A minibinder against a DUF4286 domain-containing protein

The surface we are covering belongs to a DUF4286 domain-containing protein from a Bacteroidota bacterium. It comprises an exposed strand edge, the adjoining sheet face and a neighbouring helical stretch. Our binder has 91 residues. Every structure here is computed, and every verdict on binding is drawn from those models rather than measured.

The target: MIIYNTTINVNDDIVDDFINWIKQKYIPKIIDTRLFIEVNLFEVLVEEEMGGITFSLQHSIRSIDDYNEFNEKYFQKFDKMFYDKFTNNYVTFSSILQKVEL

The starting binder: MKERWRVIITIRQRNGGYTVTHTISLSLPPGNDVEKAIKFVLAYLAPDLVDKVKRKVETEEDVREVFDEVAEELSKRLNAEVSYEIETLEN

The two are predicted to dock like this:
């Protein structure tokens, strides 16, 4: 199992709008791609010197092949959705995690 | 601003008899917020490098100059092979 994690810092004044938009727009559309098992949003509880609030948006994916398809076909669409909605009010980076069986 | 960029950083570390690869990507906003985005990812990767990002980033060449420095420093600190790619994003 693969986790596609996106870490997102948002300005304080858009936090409620961001949470609602993730729920109402982002998650339904990304699930419609059929590449993701589930998507969950977490608040990062560590204080940030940058200000704002940091979230972890974790996408569960069956395989690296599904991630490669997302990256090739869909990444730019969803990146643009964020940019069009929140323009200079957020920063983000992503990483890919492989579940280690313990 | 005309262009946005995605920077994809690949870190390859040898761990005993195998290589571990970490891939991190970030989407850079145009204009003055690009510096904030770079500093944000550096806070995770190498907090000391945050203060070394002192230039305005307006062009792809500016992005390359920053990430040349970042890749070199991470390579030394992690004893790893670090490379990056830059992709142009639609506005």
């Amino acid at each position: 199992m693969i986790i596609y994690n996106t870490t997102i810092n948002v300005n304080d004044d858009i936090v409620d709008d961001f949470i609602n938009w993730i729920k109402q727009k982002y998650i339904p559309k990304i699930i419609d791609t059929r590449l993701f098992i589930e998507v969950n949003l977490f608040e990062v509880l560590v204080e940030e010197e940058m200000g704002g609030i940091t979230f972890s948006l974790q996408h569960s994916i069956r395989s690296i092949d599904d991630y490669n398809e997302f990256n090739e076909k869909y990444f730019q669409k969803f990146d643009k959705m964020f940019y069009d909605k929140f323009t200079n009010n957020y920063v983000t980076f992503s990483s890919i995690l492989q579940k280690v069986e313990l | 601003m005309k262009e946005r960029w995605r920077v994809i950083i690949t870190i390859r570390q040898r761990n005993g008899g195998y290589t571990v690869t970490h891939t991190i990507s970030l989407s850079l906003p145009p204009g003055n917020d690009v510096e904030k985005a770079i500093k944000f990812v550096l806070a995770y990767l190498a907090p000391d490098l945050v203060d070394k990002v002192k230039r305005k980033v307006e062009t792809e060449e500016d992005v390359r100059e920053v990430f040349d420095e970042v890749a070199e420093e991470l390579s030394k600190r992690l004893n790893a092979e670090v490379s990056y790619e830059i992709e142009t994003l639609e506005n």

The binder's second strand pairs with the target's backbone at Ser94, while its first helix lies over the sheet. Each trial makes replacements in the working design, our best binder so far.

We begin with p.Lys52Glu, reversing a charge in the binder's second helix, where the lysine has no steady target contact. The predicted binding call is no change. Glutamate finds no partner either, probably being too remote to matter.

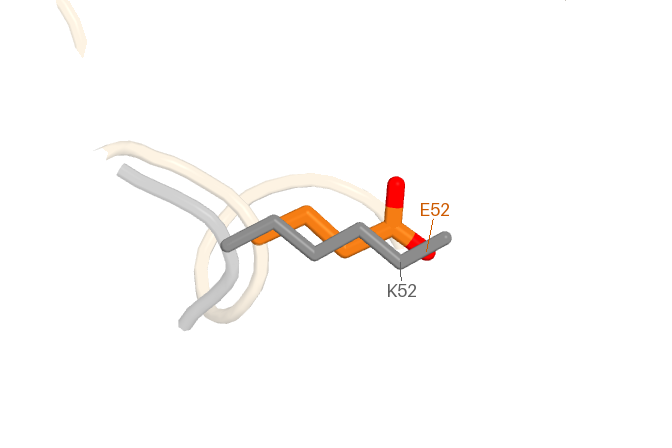
The binder's p.Lys52Glu, with the old side chain gray and the new orange; target residues, blue elsewhere, are too distant to draw. These views use one predicted model apiece and draw its polar contacts as dashes; the discussion ignores those that don't recur across predictions.

Next come p.Asp33Glu and p.Lys36Ala in the first helix. Asp33 rests against target Asn88; Lys36 hydrogen-bonds to target Asn11 and lies on Met50 and Val91. With both introduced, predicted binding stays about level. Glu33 still reaches Asn88, while alanine gives up the lysine's contacts, suggesting they are dispensable here.

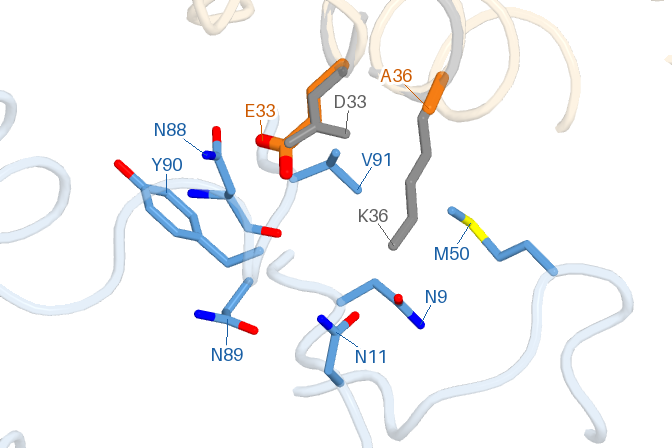
The binder's p.Asp33Glu and p.Lys36Ala near target Asn11, Met50, Asn88 and Val91.

Now take p.Arg6Thr with p.Leu89Ile. Arg6, in the first strand, hydrogen-bonds to target Asn71 and leans on Phe75; Leu89, in the terminal loop, touches target Phe75 and Gln76. Computed binding shows a large decrease. The binder has no reliable placement. Both replacements may disturb packing around Phe75, but we cannot separate them.

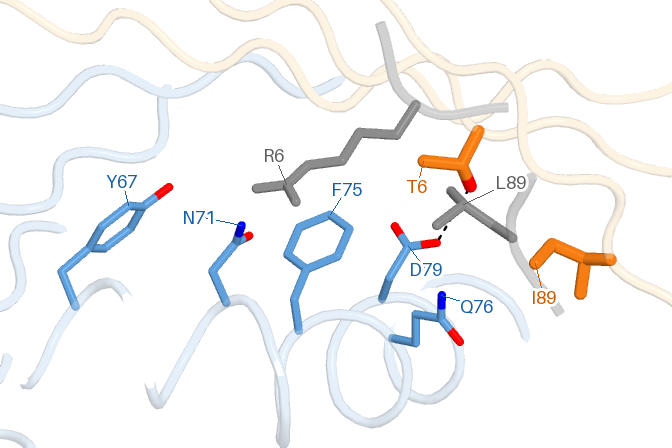
The binder's p.Arg6Thr and p.Leu89Ile near target Asn71, Phe75 and Gln76.

The following trial pairs p.Arg6Ser, again at the contact with target Asn71 and Phe75, with p.Glu90Ser, where the glutamate grazes target Gln76. Against the working design, the modelled hold is much looser. No dependable pose emerges. Serine is probably too short to do arginine's job, though either replacement could contribute.

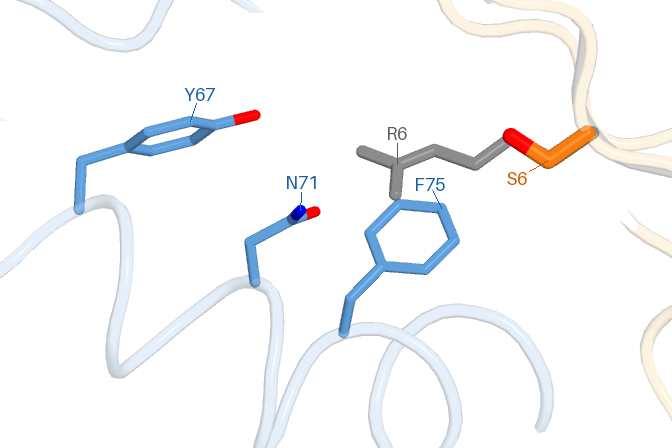
The binder's p.Arg6Ser, laid onto the earlier design's pose, near target Tyr67, Asn71 and Phe75.

Then p.Arg6Glu changes that same contact on its own. The predicted call is a large loss. The complex is again uncertain, and now position 6 alone is responsible. Glutamate is shorter and oppositely charged, and may sit poorly near the target's Asp79.

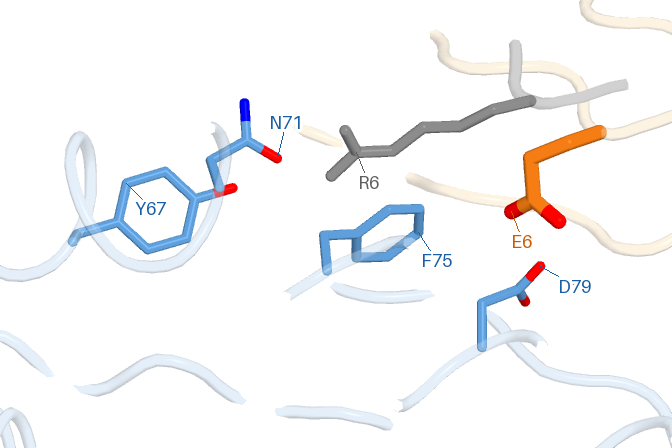
The binder's p.Arg6Glu near target Tyr67, Asn71, Phe75 and Asp79.

With p.Arg4Val, we turn to a loop arginine that forms a salt bridge with target Asp79 and lies against Tyr83. If valine goes in, the expected verdict is severe impairment. The binder finds no convincing position, plausibly because valine offers neither the charge for Asp79 nor the length to cover Tyr83.

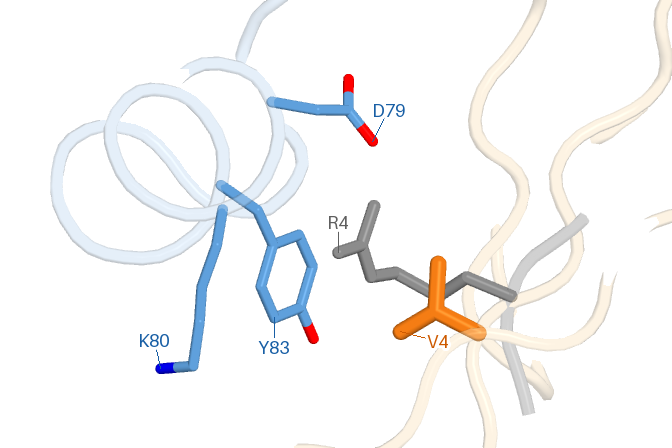
The binder's p.Arg4Val near target Asp79, Lys80 and Tyr83.

Next, p.Arg6Lys, facing target Asn71 and Phe75, accompanies p.Asn91Arg, at a terminal residue that brushes target Lys80. Predicted binding decreases. The pose is unreliable once more. Lysine keeps the charge but lacks arginine's flat, hydrogen-bonding guanidinium group, which may matter; so might the new positive charge near Lys80.

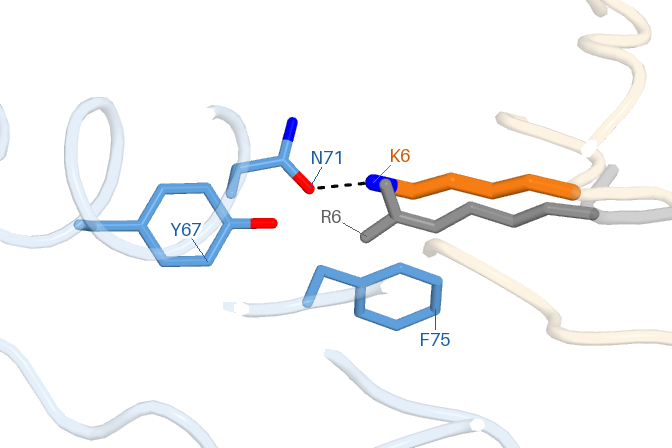
The binder's p.Arg6Lys near target Tyr67, Asn71 and Phe75.

In p.Glu90Met, we replace the loop glutamate that skims target Gln76. Beside the working design, the computed hold is neither firmer nor looser. Methionine only brushes Gln76 and Lys80, so this side chain seems peripheral.

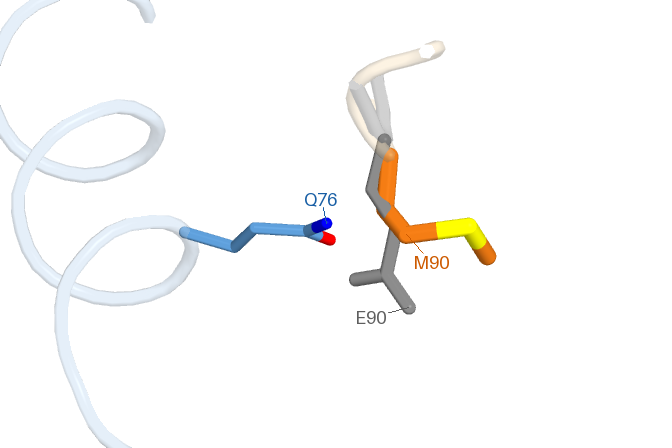
The binder's p.Glu90Met near target Gln76.

Now consider p.Thr23Ile with p.Asp33Met. Thr23, in the second strand, lightly touches target Ser94, Ser95 and Ile96, while Asp33 meets target Asn88. The predicted call is a large gain, and this becomes the working design. Ile23 packs against Ile96, and Met33 stays on Asn88. Binder Phe40 adds contacts with target Ile8 and Thr54, while binder Lys36 loses its bond to Asn11 and Leu89 leaves Gln76. A hydrophobic, strand-favoring isoleucine plausibly suits Ile96, but the credit belongs to the pair.

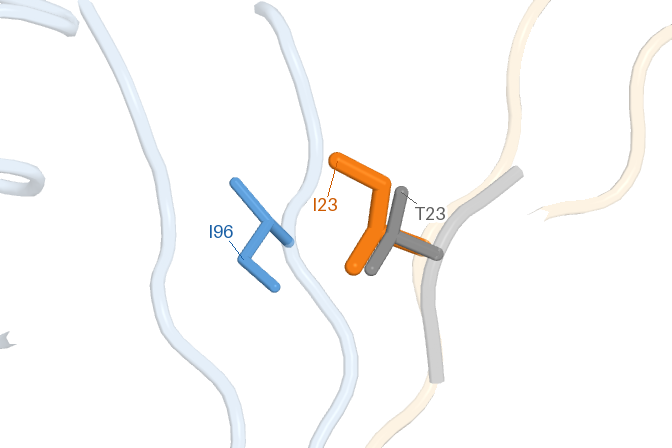
The binder's p.Thr23Ile near target Ile96.

Next door, p.Ile24Val shortens a residue in faint contact with target Phe93, Ser94 and Ser95. With it introduced, expected binding is essentially unchanged. Valine still grazes Phe93 and Ser94, so the missing carbon probably did little at the interface. We keep isoleucine.

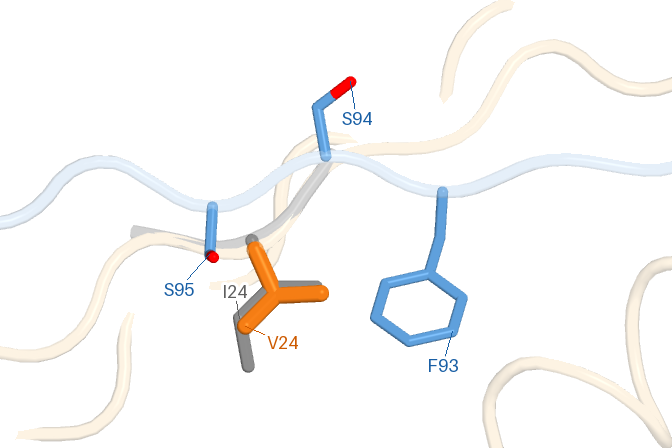
The binder's p.Ile24Val near target Phe93, Ser94 and Ser95.

Then come p.Ser27His and p.Met33Trp. Ser27, on the pairing strand, hydrogen-bonds to target Asp79, and Met33 rests on target Asn88. The computed change is a large decrease in binding. His27 instead bonds to and packs against target Tyr90, Trp33 spreads over target Asn88 through Val91, and binder Leu26 loses Phe93. The bulky rings may displace the strand despite their added contacts.

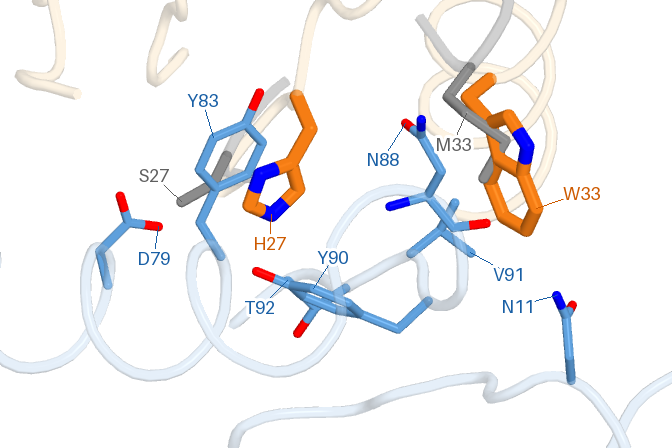
The binder's p.Ser27His and p.Met33Trp near target Asp79, Asn88, Tyr90 and Val91.

With p.Leu26Val, we change that strand's contact with target Phe93. Compared with the working design, the predicted hold is firmer, and we carry valine forward. It touches the same ring, so the contacts do not explain the gain. Perhaps its beta-branched shape steadies the strand.

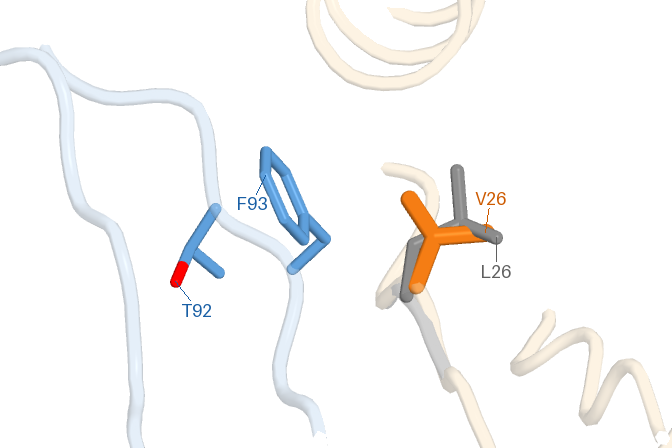
The binder's p.Leu26Val near target Thr92 and Phe93.

The replacement p.Glu81Thr falls in the third strand, where glutamate has no lasting target contact. The modelled call is no change. Threonine has none either, so the interface presumably feels little difference.

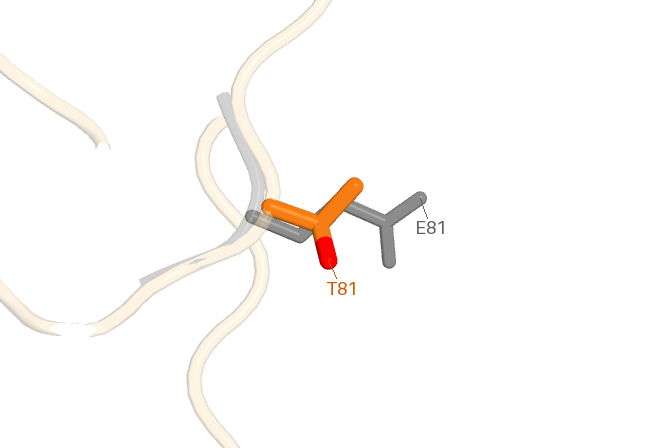
The binder's p.Glu81Thr, with no target residue close enough to draw.

Now p.Met33Glu joins p.Phe40Trp. Met33 touches target Asn88, while Phe40, in the first helix, covers target Thr7, Ile8, Asn9, Met50, Thr54 and Val91 through Phe93. With both in place, the predicted verdict is severe impairment. Glu33 keeps Asn88. Trp40 gains a hydrogen bond to target Glu48 but loses Ile8 and Thr54, and binder Lys36 leaves Val91. The larger ring may fit poorly, though losing methionine could also cost.

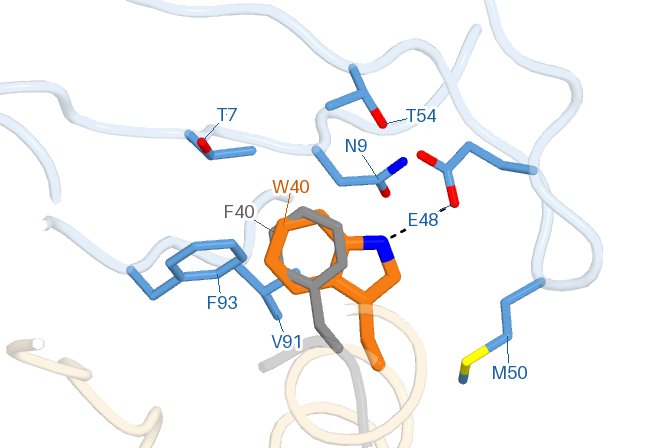
The binder's p.Phe40Trp near target Thr7, Asn9, Glu48, Met50, Thr54, Val91 and Phe93.

Next we combine p.Ile24Val with p.Glu65Lys. Ile24 grazes target Phe93 through Ser95; Glu65, in the third helix, has no steady partner on the target. Computed binding increases, and both enter the working design. Their contacts are unchanged and offer no explanation. Valine alone was neutral in an earlier background, so lysine might help through overall charge, but it is never tested alone.

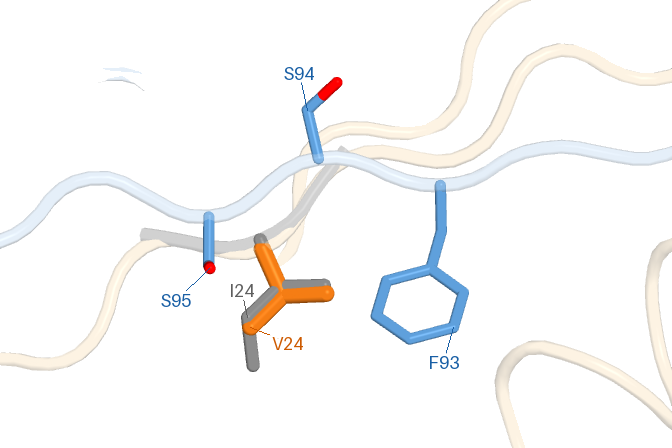
The binder's p.Ile24Val near target Phe93, Ser94 and Ser95.

Then we have p.Ile23Met with p.Leu89Ile. Ile23 now both packs against target Ile96 and shares a backbone hydrogen bond with it; Leu89 touches target Phe75 and Asp79. Against the working design, the expected hold is far looser. Met23 loses the bond and only skims the strand, Ile89 leaves Phe75, and binder Asn91 loses its backbone bond to target Lys80. Shape seems to matter beyond hydrophobicity, at one position or both.

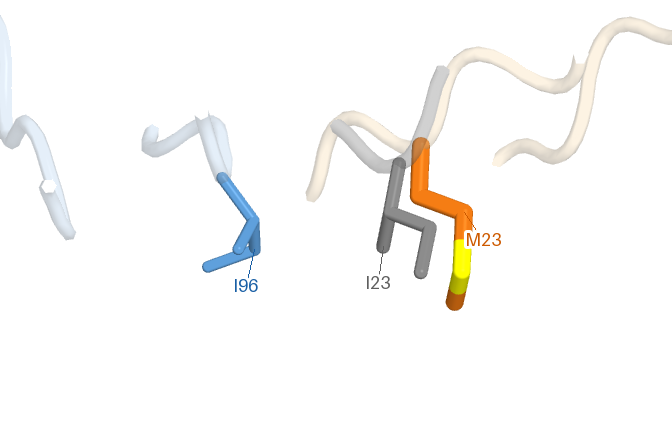
The binder's p.Ile23Met near target Ile96.

Consider p.Arg6Leu with p.Ser25Thr. Arg6 holds target Asn71 and Phe75, and Ser25 pairs backbones with target Ser94. The predicted call is a large loss. Thr25 keeps that pairing, and Leu6 keeps Phe75 but cannot bond to Asn71. Binder Leu89 leaves Phe75, and binder Thr88 and Glu90 lose backbone bonds to target Gln76. Arginine may help seat that end of the binder, though threonine's part remains unresolved.

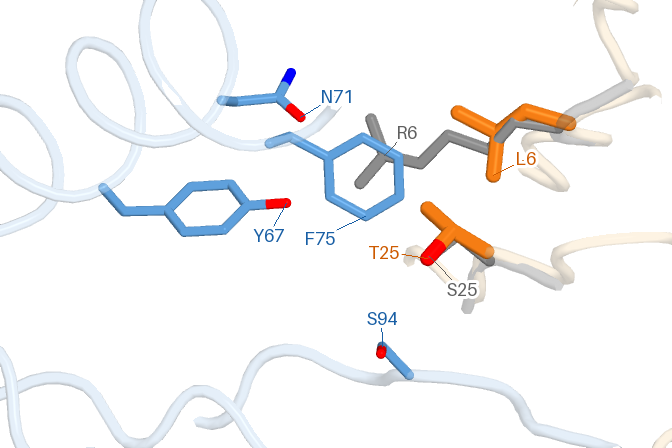
The binder's p.Arg6Leu and p.Ser25Thr near target Asn71, Phe75 and Ser94.

The best design overall thus carries p.Thr23Ile, p.Ile24Val, p.Leu26Val, p.Asp33Met and p.Glu65Lys. It is predicted to bind far better than the start, with a confidently modelled interface.

Its sequence: MKERWRVIITIRQRNGGYTVTHIVSVSLPPGNMVEKAIKFVLAYLAPDLVDKVKRKVETEEDVRKVFDEVAEELSKRLNAEVSYEIETLEN

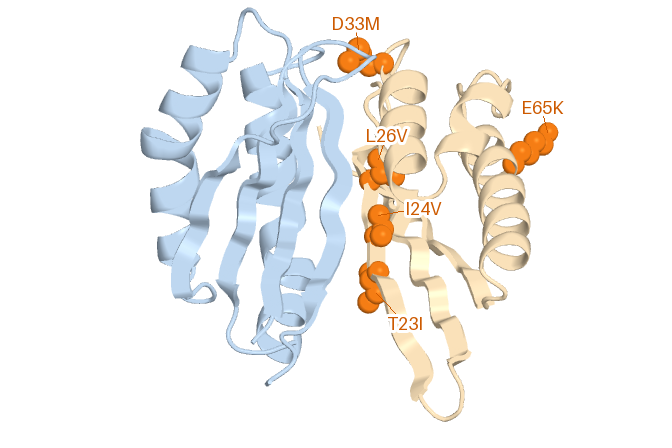
The final complex, target pale blue and binder pale orange, with side chains that differ from the start as orange spheres.

So what does this target want? Along its helical stretch, the predictions favor binder Arg4 against Asp79 and Tyr83, and binder Arg6 against Asn71 and Phe75. Nearby, they favor keeping Leu89 on Phe75 and the binder's tail bonded through its backbone to Gln76 and Lys80.

At the target's strand edge, they favor backbone pairing with Ser94 and Ile96, beta-branched hydrophobic residues at binder positions 23 and 26, and a small hydrogen-bonding serine at 27 for Asp79. Over the sheet, they favor binder Phe40, with Met33 against target Asn88. Binder positions 52, 81 and 90 appear tolerant.

The predictions argue against replacing either arginine. On the less certain evidence of paired replacements, they also disfavor bulky rings at binder positions 27 and 33, tryptophan at 40, methionine at 23 and isoleucine at 89.